User: The target is single-stranded DNA-binding protein from Aliarcobacter skirrowii.

Target sequence: MNKVILMGRFTKEPEIIELENGGLIAKCCLAKTKRYKKQNGEVVEDTLFIDVVAFNGLADVISKYTKKGSQILIAGELKLENWVSQDGSKKSKHIVQIDDIALLDKKEE

Starting minibinder: GEEELRREVAQMDVEELRDFFFTLMFIFLIQANGGRGGNVFDLPAEEYTLERMRAELRAVIAVVEDPVLRRAMEILLERVEEEIRAQ

Structure prediction before any mutation:
């Protein structure tokens, strides 16, 4: 089982990519801040940043109904994205491929 | 377990209770649609008072079939009711 459920806010405007076949990709970054108290009483904030990707119908929803700062709840799969940077070095990061979305901001329309 | 969840929920402020409520509702809605992906739900967080969360938890608990999800919702409901009485 590979399931991730996260609530957070987009840190920037989603990047929307149209494919030649009409397919759609949305890429963004979610931020989730957790506050907790250490045994000594100190309050600590810890922020998770994670890149997320959505395809087609879900990407269309992101493009139309979200922006920088939008609050969203996602369910998806954790994946390892690999690439080779311009200097030839191998790079990787974990991302979440989105399967389901809840829009948590109120509608402005 | 259940005892750990109660301990965590007892320490939540109202914002954290709301976040947990939306997480449980999201899981419920995914399950109610057959667990298929591609779902989009509109859950405007600002419209959910403690009283609305209580009402919706009571309604969903009556119909949820997943016993683990139901138990988490019951624990959250108890805590939401305590918060309402404390206001």
């Amino acid at each position: 089982m590979n399931k991730v459920i996260l609530m957070g806010r987009f840190t920037k405007e989603p990047e929307i990519i149209e494919l030649e076949n009409g397919g759609l990709i949305a890429k963004c970054c979610l931020a989730k801040t957790k506050r907790y108290k250490k045994q000594n009483g100190e309050v600590v904030e810890d922020t998770l940043f994670i890149d997320v990707v959505a395809f087609n119908g879900l990407a269309d929803v992101i493009s139309k109904y979200t922006k920088k700062g939008s609050q969203i709840l996602i369910a998806g799969e954790l994946k390892l994205e690999n690439w080779v940077s311009q200097d030839g070095s191998k790079k990787s990061k974990h991302i979440v491929q989105i399967d389901d979305i809840a829009l948590l901001d109120k509608k402005e329309e | 377990g259940e005892e750990e969840l109660r301990r965590e929920v007892a320490q939540m402020d109202v914002e954290e209770l709301r976040d947990f409520f939306f997480t449980l509702m999201f899981i419920f809605l995914i399950q109610a649609n057959g667990g298929r992906g591609g779902n989009v739900f509109d859950l405007p967080a600002e419209e959910y008072t403690l009283e609305r969360m209580r009402a919706e938890l009571r309604a969903v608990i009556a119909v949820v079939e997943d016993p683990v999800l139901r138990r988490a919702m019951e624990i959250l409901l108890e805590r939401v009711e305590e918060e309402i009485r404390a206001q």

All structures and binding effects here are computed, not measured.

The first design edits the binder's Phe26 to Asn and Gly37 to Ala. Phe26, on helix 2, rests against the target's Ile5, Leu73, Ile74, Ala75, Asp100, Ile101 and Ala102, while loop residue Gly37 grazes target Asp99 and Asp100. What happens?

Advisor: Predicted affinity decreases sharply, and the binder cannot be placed reliably. A small polar Asn probably suits that largely hydrophobic patch poorly, though Ala37 may contribute. The starting design remains the parent, the best so far, on which edits are made.

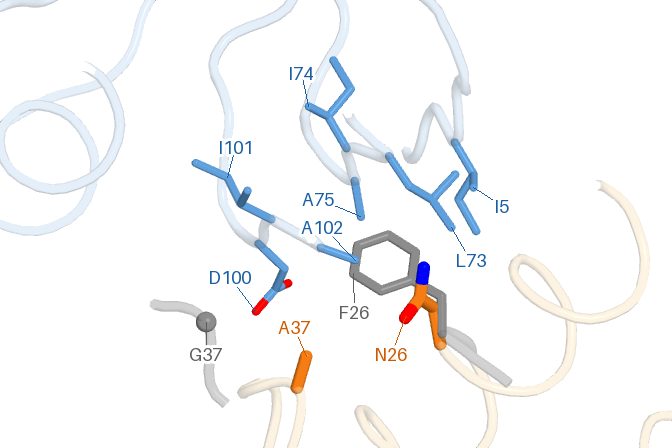
Phe26 to Asn and Gly37 to Ala overlaid on the parent's pose near target Ile5, Leu73 and Ala102, with old side chains gray, new ones orange and target residues blue. Here and below, any dashes link polar atoms that lie close in one sampled model; a bond that most other predictions lack is treated as absent in the text.

User: What about Phe26 to Met alone, on that same patch?

Advisor: It is a poorer predicted binder. Met keeps much of the patch but misses target Ile5 and Ala102, and binder Asp42 stops packing against target Lys107. A flexible chain, though hydrophobic, apparently covers this surface less well than a broad ring.

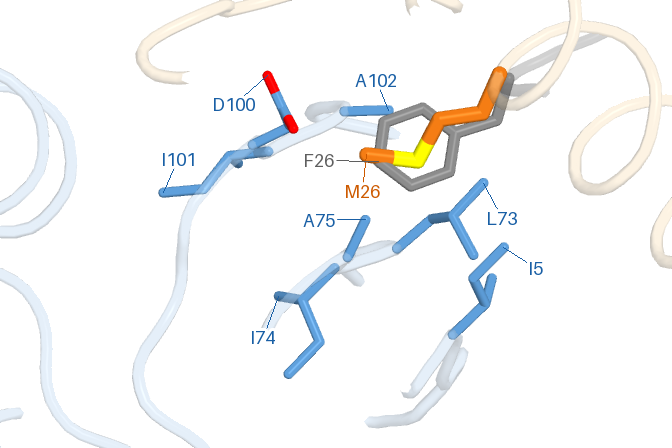
Phe26 to Met beside target Ile5, Leu73, Ala75 and Ala102.

User: Next come Glu16 to Tyr and Gly37 to Arg. On helix 2, Glu16 just brushes target Arg35; Gly37 skims target Asp99 and Asp100.

Advisor: The pair is predicted to be tolerated, without a gain, so the parent stays. Tyr16 finds no lasting partner, while Arg37 forms salt bridges with target Glu77 and Asp99. Such charge pairs may repay little more than the cost of shedding water.

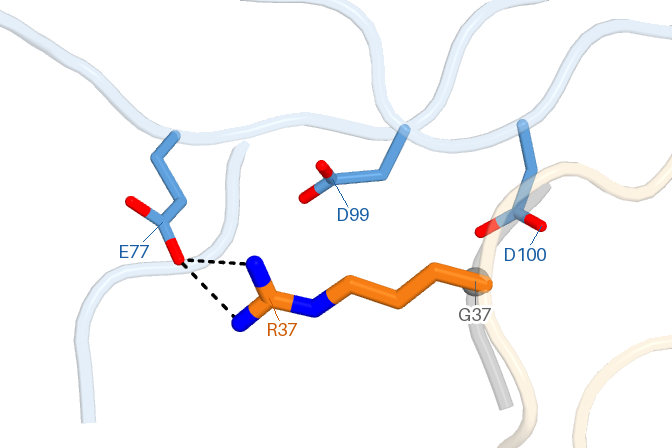
Gly37 to Arg with target Glu77, Asp99 and Asp100.

User: And Leu43 to Gln with Glu46 to Gly? Both are loop positions. Leu43 lies against target Ala102 and makes a backbone hydrogen bond with target Leu103; Glu46 hardly reaches target Lys106.

Advisor: The modelled interface deteriorates greatly. Neither new residue holds a contact, and although binder Phe41 gains target Leu104, the binder's Gly38 and Asn39 lose backbone hydrogen bonds around target Asp99 and Asp100. Losing a hydrophobic anchor at 43 could explain it, but the edits are not separated.

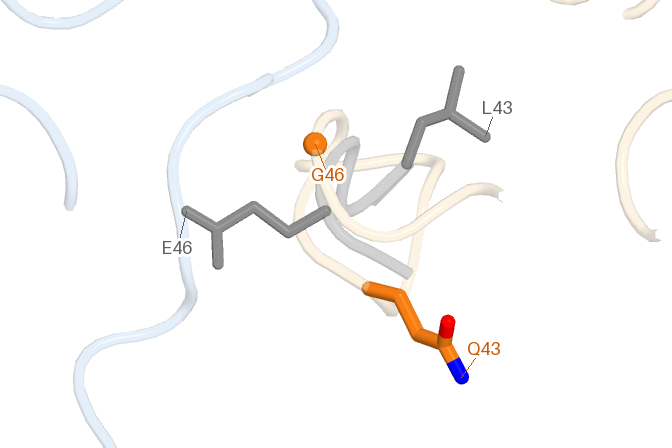
Leu43 to Gln and Glu46 to Gly, with the old binder overlaid on the new pose.

User: Consider Arg36 to Lys, Leu43 to Ala, Ala45 to Leu and Glu46 to Lys, all in loops. Arg36 grazes target Asp100, Ala45 packs and backbone-bonds with target Leu104, and Leu43 and Glu46 sit as before.

Advisor: This is a much poorer predicted binder. Leu45 adds target Met7, but Ala43 loses target Ala102, neither lysine engages, and binder Asn39 lets go of target Asp100 as its loop gains contacts with target Ile101. Shrinking residue 43 is one plausible cause.

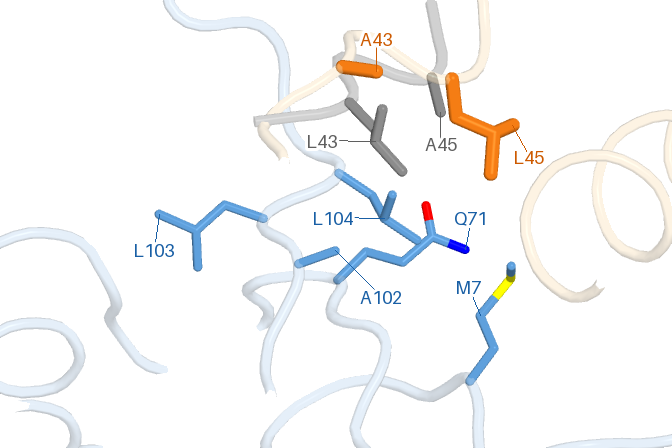
Ala45 to Leu and Leu43 to Ala near target Met7, Ala102 and Leu104.

User: What does Arg36 to Glu do, reversing the charge that grazes target Asp100?

Advisor: Predicted affinity is essentially unchanged, and the parent is retained. Glu36 has no stable contact, suggesting that this position is too peripheral for its charge to matter.

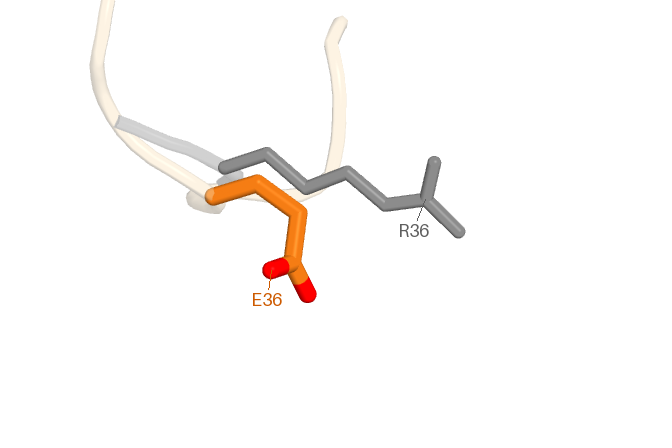
Arg36 to Glu, with no target residue near enough to show.

User: Now Phe22 to Met, Phe26 to Lys, Ile27 to Asn and Leu43 to Phe. On helix 2, Phe22 meets target Leu104, Phe26 covers its patch and Ile27 meets target Ile5. Leu43 rests on target Ala102.

Advisor: The combination is predicted to be severely damaging, and no dependable pose emerges. Charged Lys26 and polar Asn27 facing hydrophobic residues are likely culprits, but no single edit can be blamed.

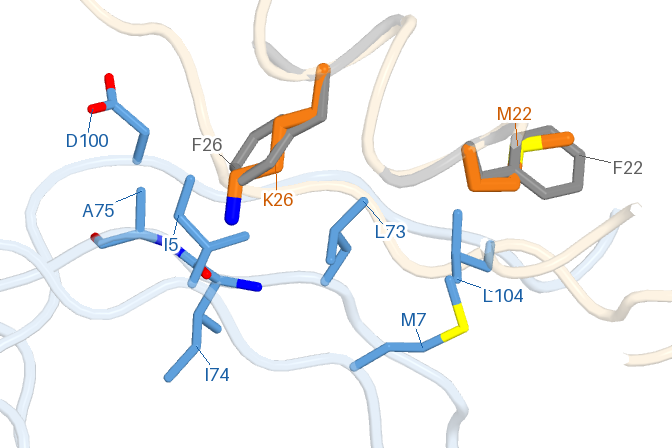
Phe26 to Lys and Phe22 to Met overlaid on the parent's pose near target Ile5, Leu73 and Leu104.

User: Val40, on the binder's strand, touches Val61 in a target helix. How does Val40 to Ala fare?

Advisor: It is predicted to be tolerated, leaving the parent in place. Ala still reaches target Val61, which may be enough, although binder Gly38 loses its hydrogen bond to target Asp100.

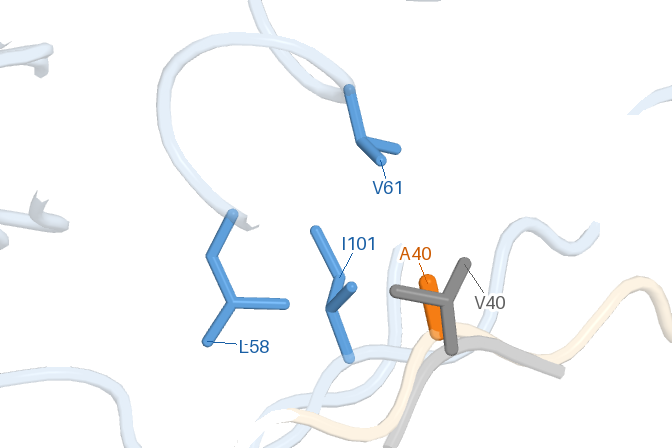
Val40 to Ala near target Leu58, Val61 and Ile101.

User: What about Leu43 to Trp, where Leu touches target Ala102 and backbone-bonds with target Leu103?

Advisor: The modelled interface improves, and this becomes the parent. Trp keeps both interactions and extends to target Leu104, probably burying more hydrophobic surface.

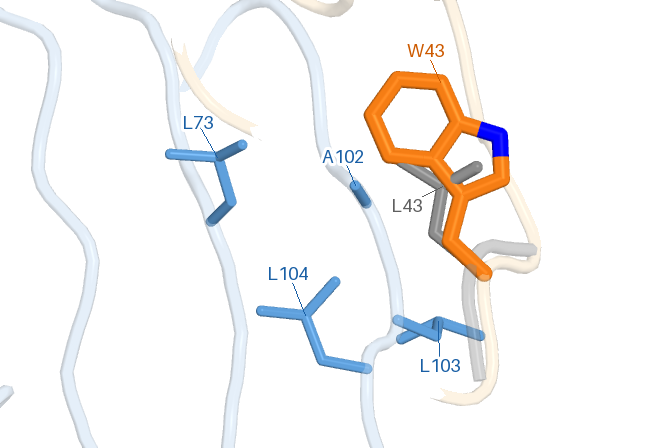
Leu43 to Trp beside target Leu73, Ala102, Leu103 and Leu104.

User: The next design has Asp19 to Ser, Ile27 to Tyr, Gly38 to Glu and Glu46 to Thr. In this parent, Asp19 on helix 2 touches target Met7, Ile27 touches target Ile5, loop residue Gly38 hydrogen-bonds to target Asp99 and Asp100, and Glu46 leans on target Lys106.

Advisor: Predicted affinity decreases, so the parent stands. Most contacts survive; Thr46 only grazes target Lys106, which binder Pro44 now packs against. Glu38 may be repelled by the target's aspartates, but the contacts do not settle the cause.

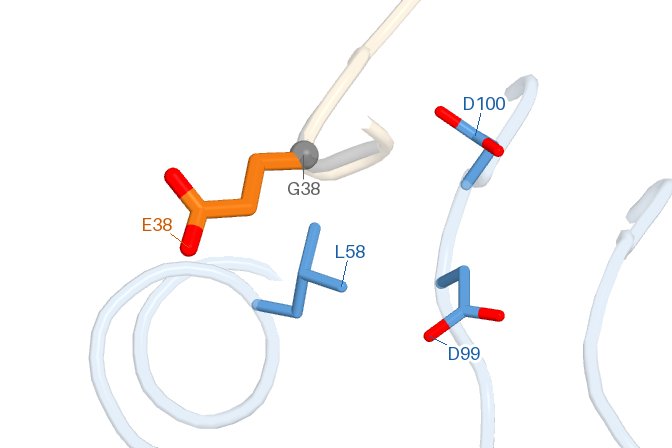
Gly38 to Glu near target Leu58, Asp99 and Asp100.

User: Asp42, on the binder's strand, forms a salt bridge with target Lys107. What follows from Asp42 to Ser?

Advisor: The edit is predicted to be neutral and is not adopted here. The bridge disappears, Ser only skims target Leu103 and Lys107, and binder Pro44 settles against that lysine. A charge pair on the target's terminal loop seems dispensable.

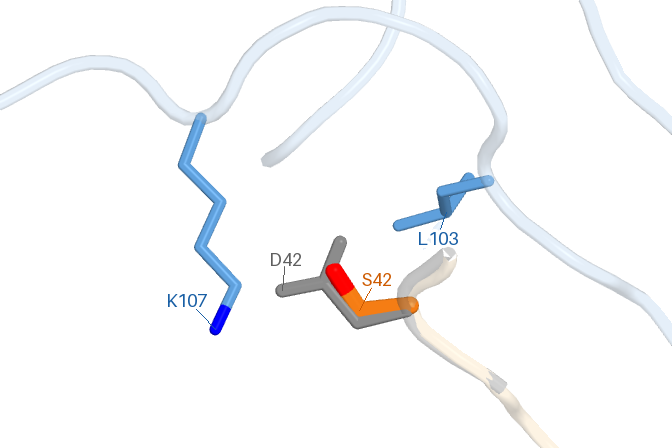
Asp42 to Ser with target Leu103 and Lys107.

User: And Ala55 to Asp, on helix 3, where Ala has no consistent target contact?

Advisor: The modelled interface is about as good as before, and the parent stays. Asp55 makes no lasting contact either, presumably lying outside the interface.

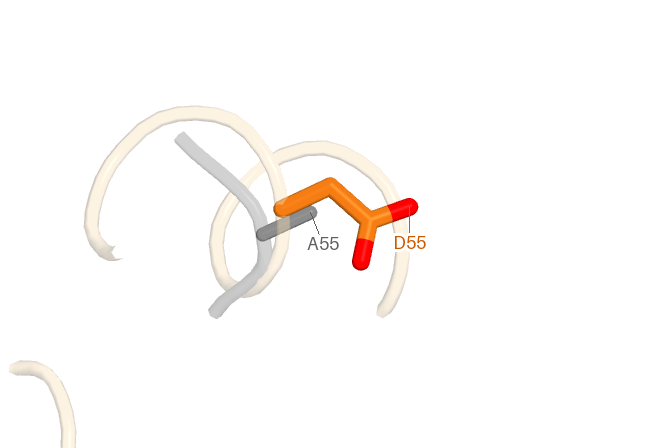
Ala55 to Asp, with no target residue within range.

User: Loop residue Asn39 packs and hydrogen-bonds with target Asp100, and its backbone pairs with target Ile101. What about Asn39 to His?

Advisor: That is predicted to be damaging. His retains the same interactions, so the contacts leave the loss unexplained. Its bulkier ring may fit the loop less comfortably.

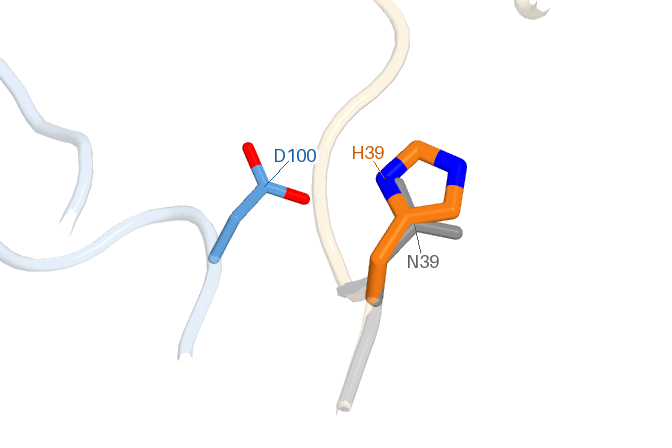
Asn39 to His beside target Asp100.

User: Take Phe22 to Leu, Ile30 to Gln, Phe41 to Leu and Glu46 to Asp. Phe22 now touches target Met7 and Leu104, and Ile30 on helix 2 touches target Asp100. Strand residue Phe41 covers target Ala102 and backbone-pairs with target Ile101 and Leu103; Glu46 meets target Lys106.

Advisor: The modelled interface deteriorates. Leu41 and Asp46 preserve their contacts, and Gln30 hydrogen-bonds to target Lys3 and Asp100 while touching target Ala75. However, Leu22 makes only glancing contact and binder Trp43 loses target Leu104. Thinner hydrophobic packing may outweigh the new bonds.

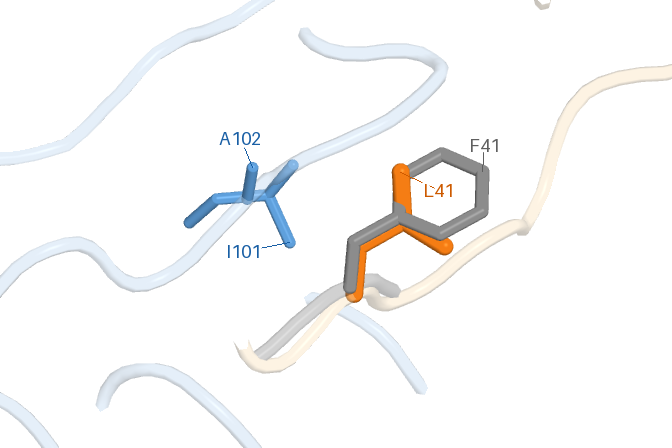
Phe41 to Leu next to target Ile101 and Ala102.

User: What of Phe22 to Leu, Asp42 to Ser, Trp43 to Phe and Glu46 to Ala? The old residues touch, respectively, the target's Met7 and Leu104, Lys107, Ala102 and Leu104, and Lys106.

Advisor: This is a better predicted binder, and all these edits pass into the new parent. Phe43 keeps the contacts of Trp, Leu22 and Ser42 touch only lightly, and Ala46 leaves the target. The contacts do not explain the gain; perhaps smaller residues at 22 and 43 fit together more easily.

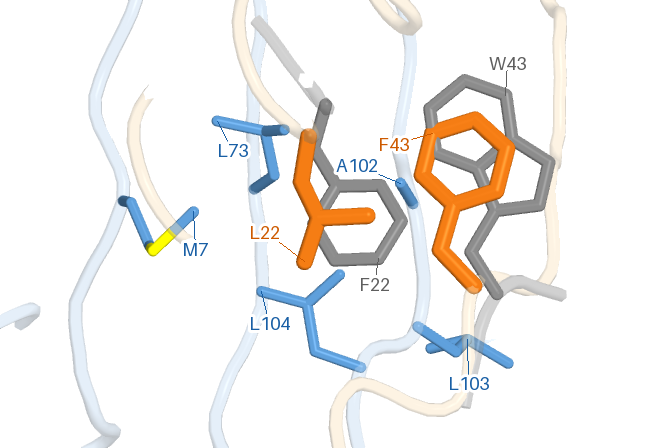
Trp43 to Phe and Phe22 to Leu near target Met7, Ala102 and Leu104.

User: Then Asp19 to Glu with Phe43 to Leu? Here Asp19 touches only target Met7, while Phe43 lies on target Ala102 and Leu104 and backbone-bonds with target Leu103.

Advisor: Predicted affinity increases, making this the parent. The longer Glu19 forms a salt bridge with target Lys32, as Asp19 did in the starting design. Leu43 gives up target Leu104, but binder Leu22 now packs against target Met7. Either edit could contribute.

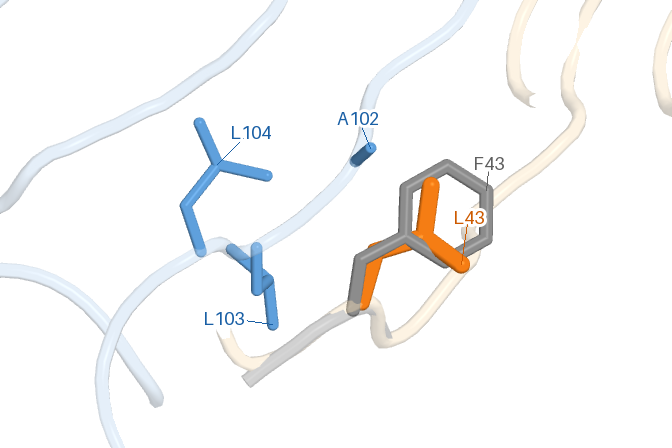
Phe43 to Leu beside target Ala102, Leu103 and Leu104.

User: What does Leu43 to Phe do alone, with Leu resting on target Ala102?

Advisor: The result is a poorer predicted binder, so Leu stays. Phe regains target Leu104, but binder Leu22 comes off target Met7. Since Trp helped in a design with Phe22, the preferred size at 43 probably depends on the surrounding residues.

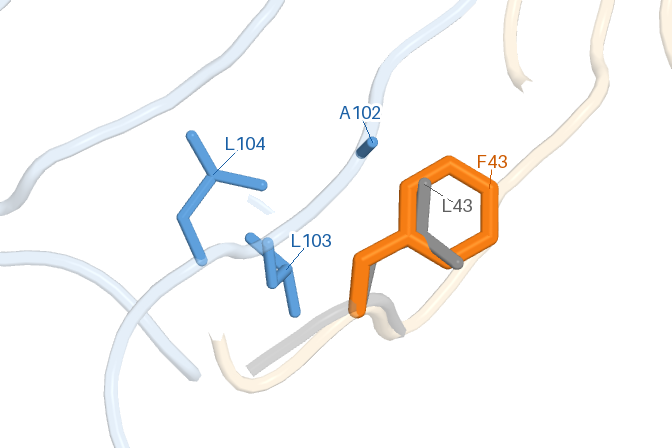
Leu43 to Phe with target Ala102, Leu103 and Leu104.

User: How about Glu19 to Pro and Asn39 to Val? Glu19 contacts target Met7 and Lys32; Asn39 hydrogen-bonds to target Asp100 and Ile101.

Advisor: Predicted affinity decreases steeply. Pro19 keeps target Met7 but loses the salt bridge, and Val39 trades the hydrogen bonds for packing on target Val61 and Ile101. Proline may also distort helix 2, so both edits are suspects.

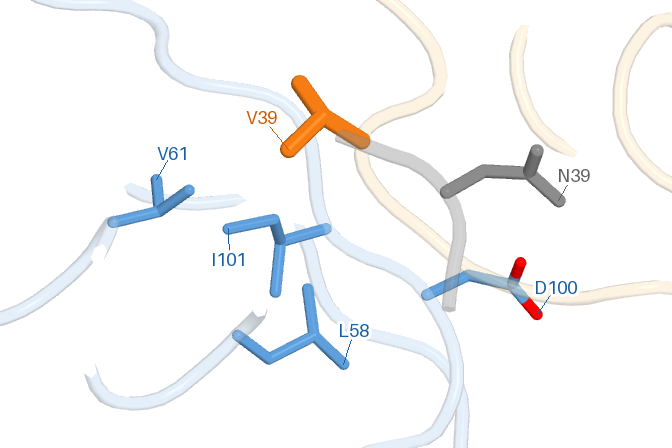
Asn39 to Val near target Val61, Asp100 and Ile101.

User: And Val40 to Arg, Leu43 to Met, Pro44 to Glu and Ala45 to Gly? Val40 touches target Val61, Leu43 touches target Ala102, loop residue Pro44 skims target Leu103 through Lys106, and Ala45 backbone-bonds with target Leu104.

Advisor: Together they are predicted to be highly damaging. Arg40 adds target Tyr65 and Ile101, Met43 and Gly45 preserve their contacts, and Glu44 stays marginal. No lost contact accounts for the decline. A charge among hydrophobic residues, or a floppier loop, might.

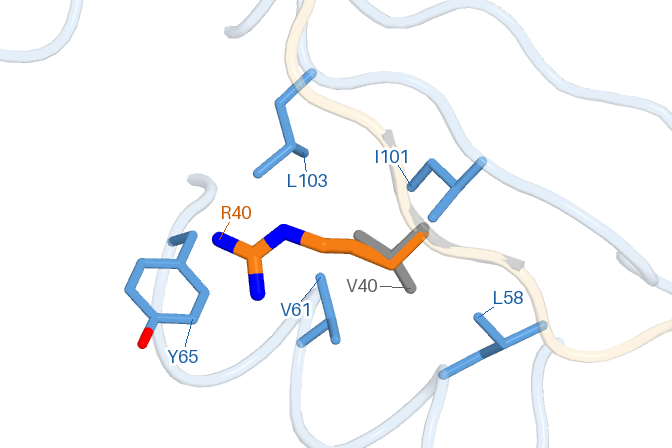
Val40 to Arg among target Leu58, Val61, Tyr65 and Ile101.

User: Which design is best overall, and what does this target want?

Advisor: The best carries Asp19 to Glu, Phe22 to Leu, Asp42 to Ser and Glu46 to Ala, with Leu restored at 43. It is a far better predicted binder than the start, with a confidently modelled interface.

Final sequence: GEEELRREVAQMDVEELREFFLTLMFIFLIQANGGRGGNVFSLPAAEYTLERMRAELRAVIAVVEDPVLRRAMEILLERVEEEIRAQ

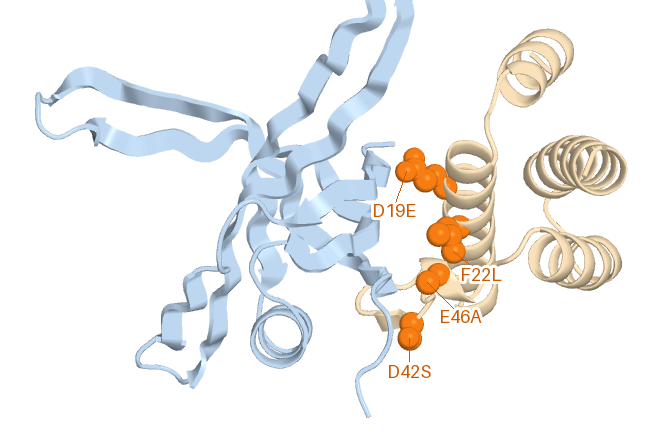
The final complex, with the target pale blue, the binder pale orange and side chains differing from the start as orange spheres.

The predictions favor a broad aromatic ring at binder position 26, covering the target's hydrophobic strand surface around Ile5, Leu73 and Ala102, with binder Ile27 and Ile30 alongside. They also favor backbone pairing from binder Gly38, Asn39, Phe41, Leu43 and Ala45 along target Asp99 through Leu104, with compact, polar Asn39 bonding to target Asp100.

Binder position 43 appears to need a substantial hydrophobic side chain matched to its surroundings: Leu beats Phe alongside Leu22 and Glu19, which meet target Met7 and, for Glu19, Lys32. Val or Ala suffices at binder position 40, while charges at 36 and 42 matter little.

The predictions argue against Met at 26 and His at 39. Less certainly, because the edits came in groups, they discourage polar residues at 26 and 43, Ala at 43, Glu at 38, Val at 39, Arg at 40 and proline within helix 2.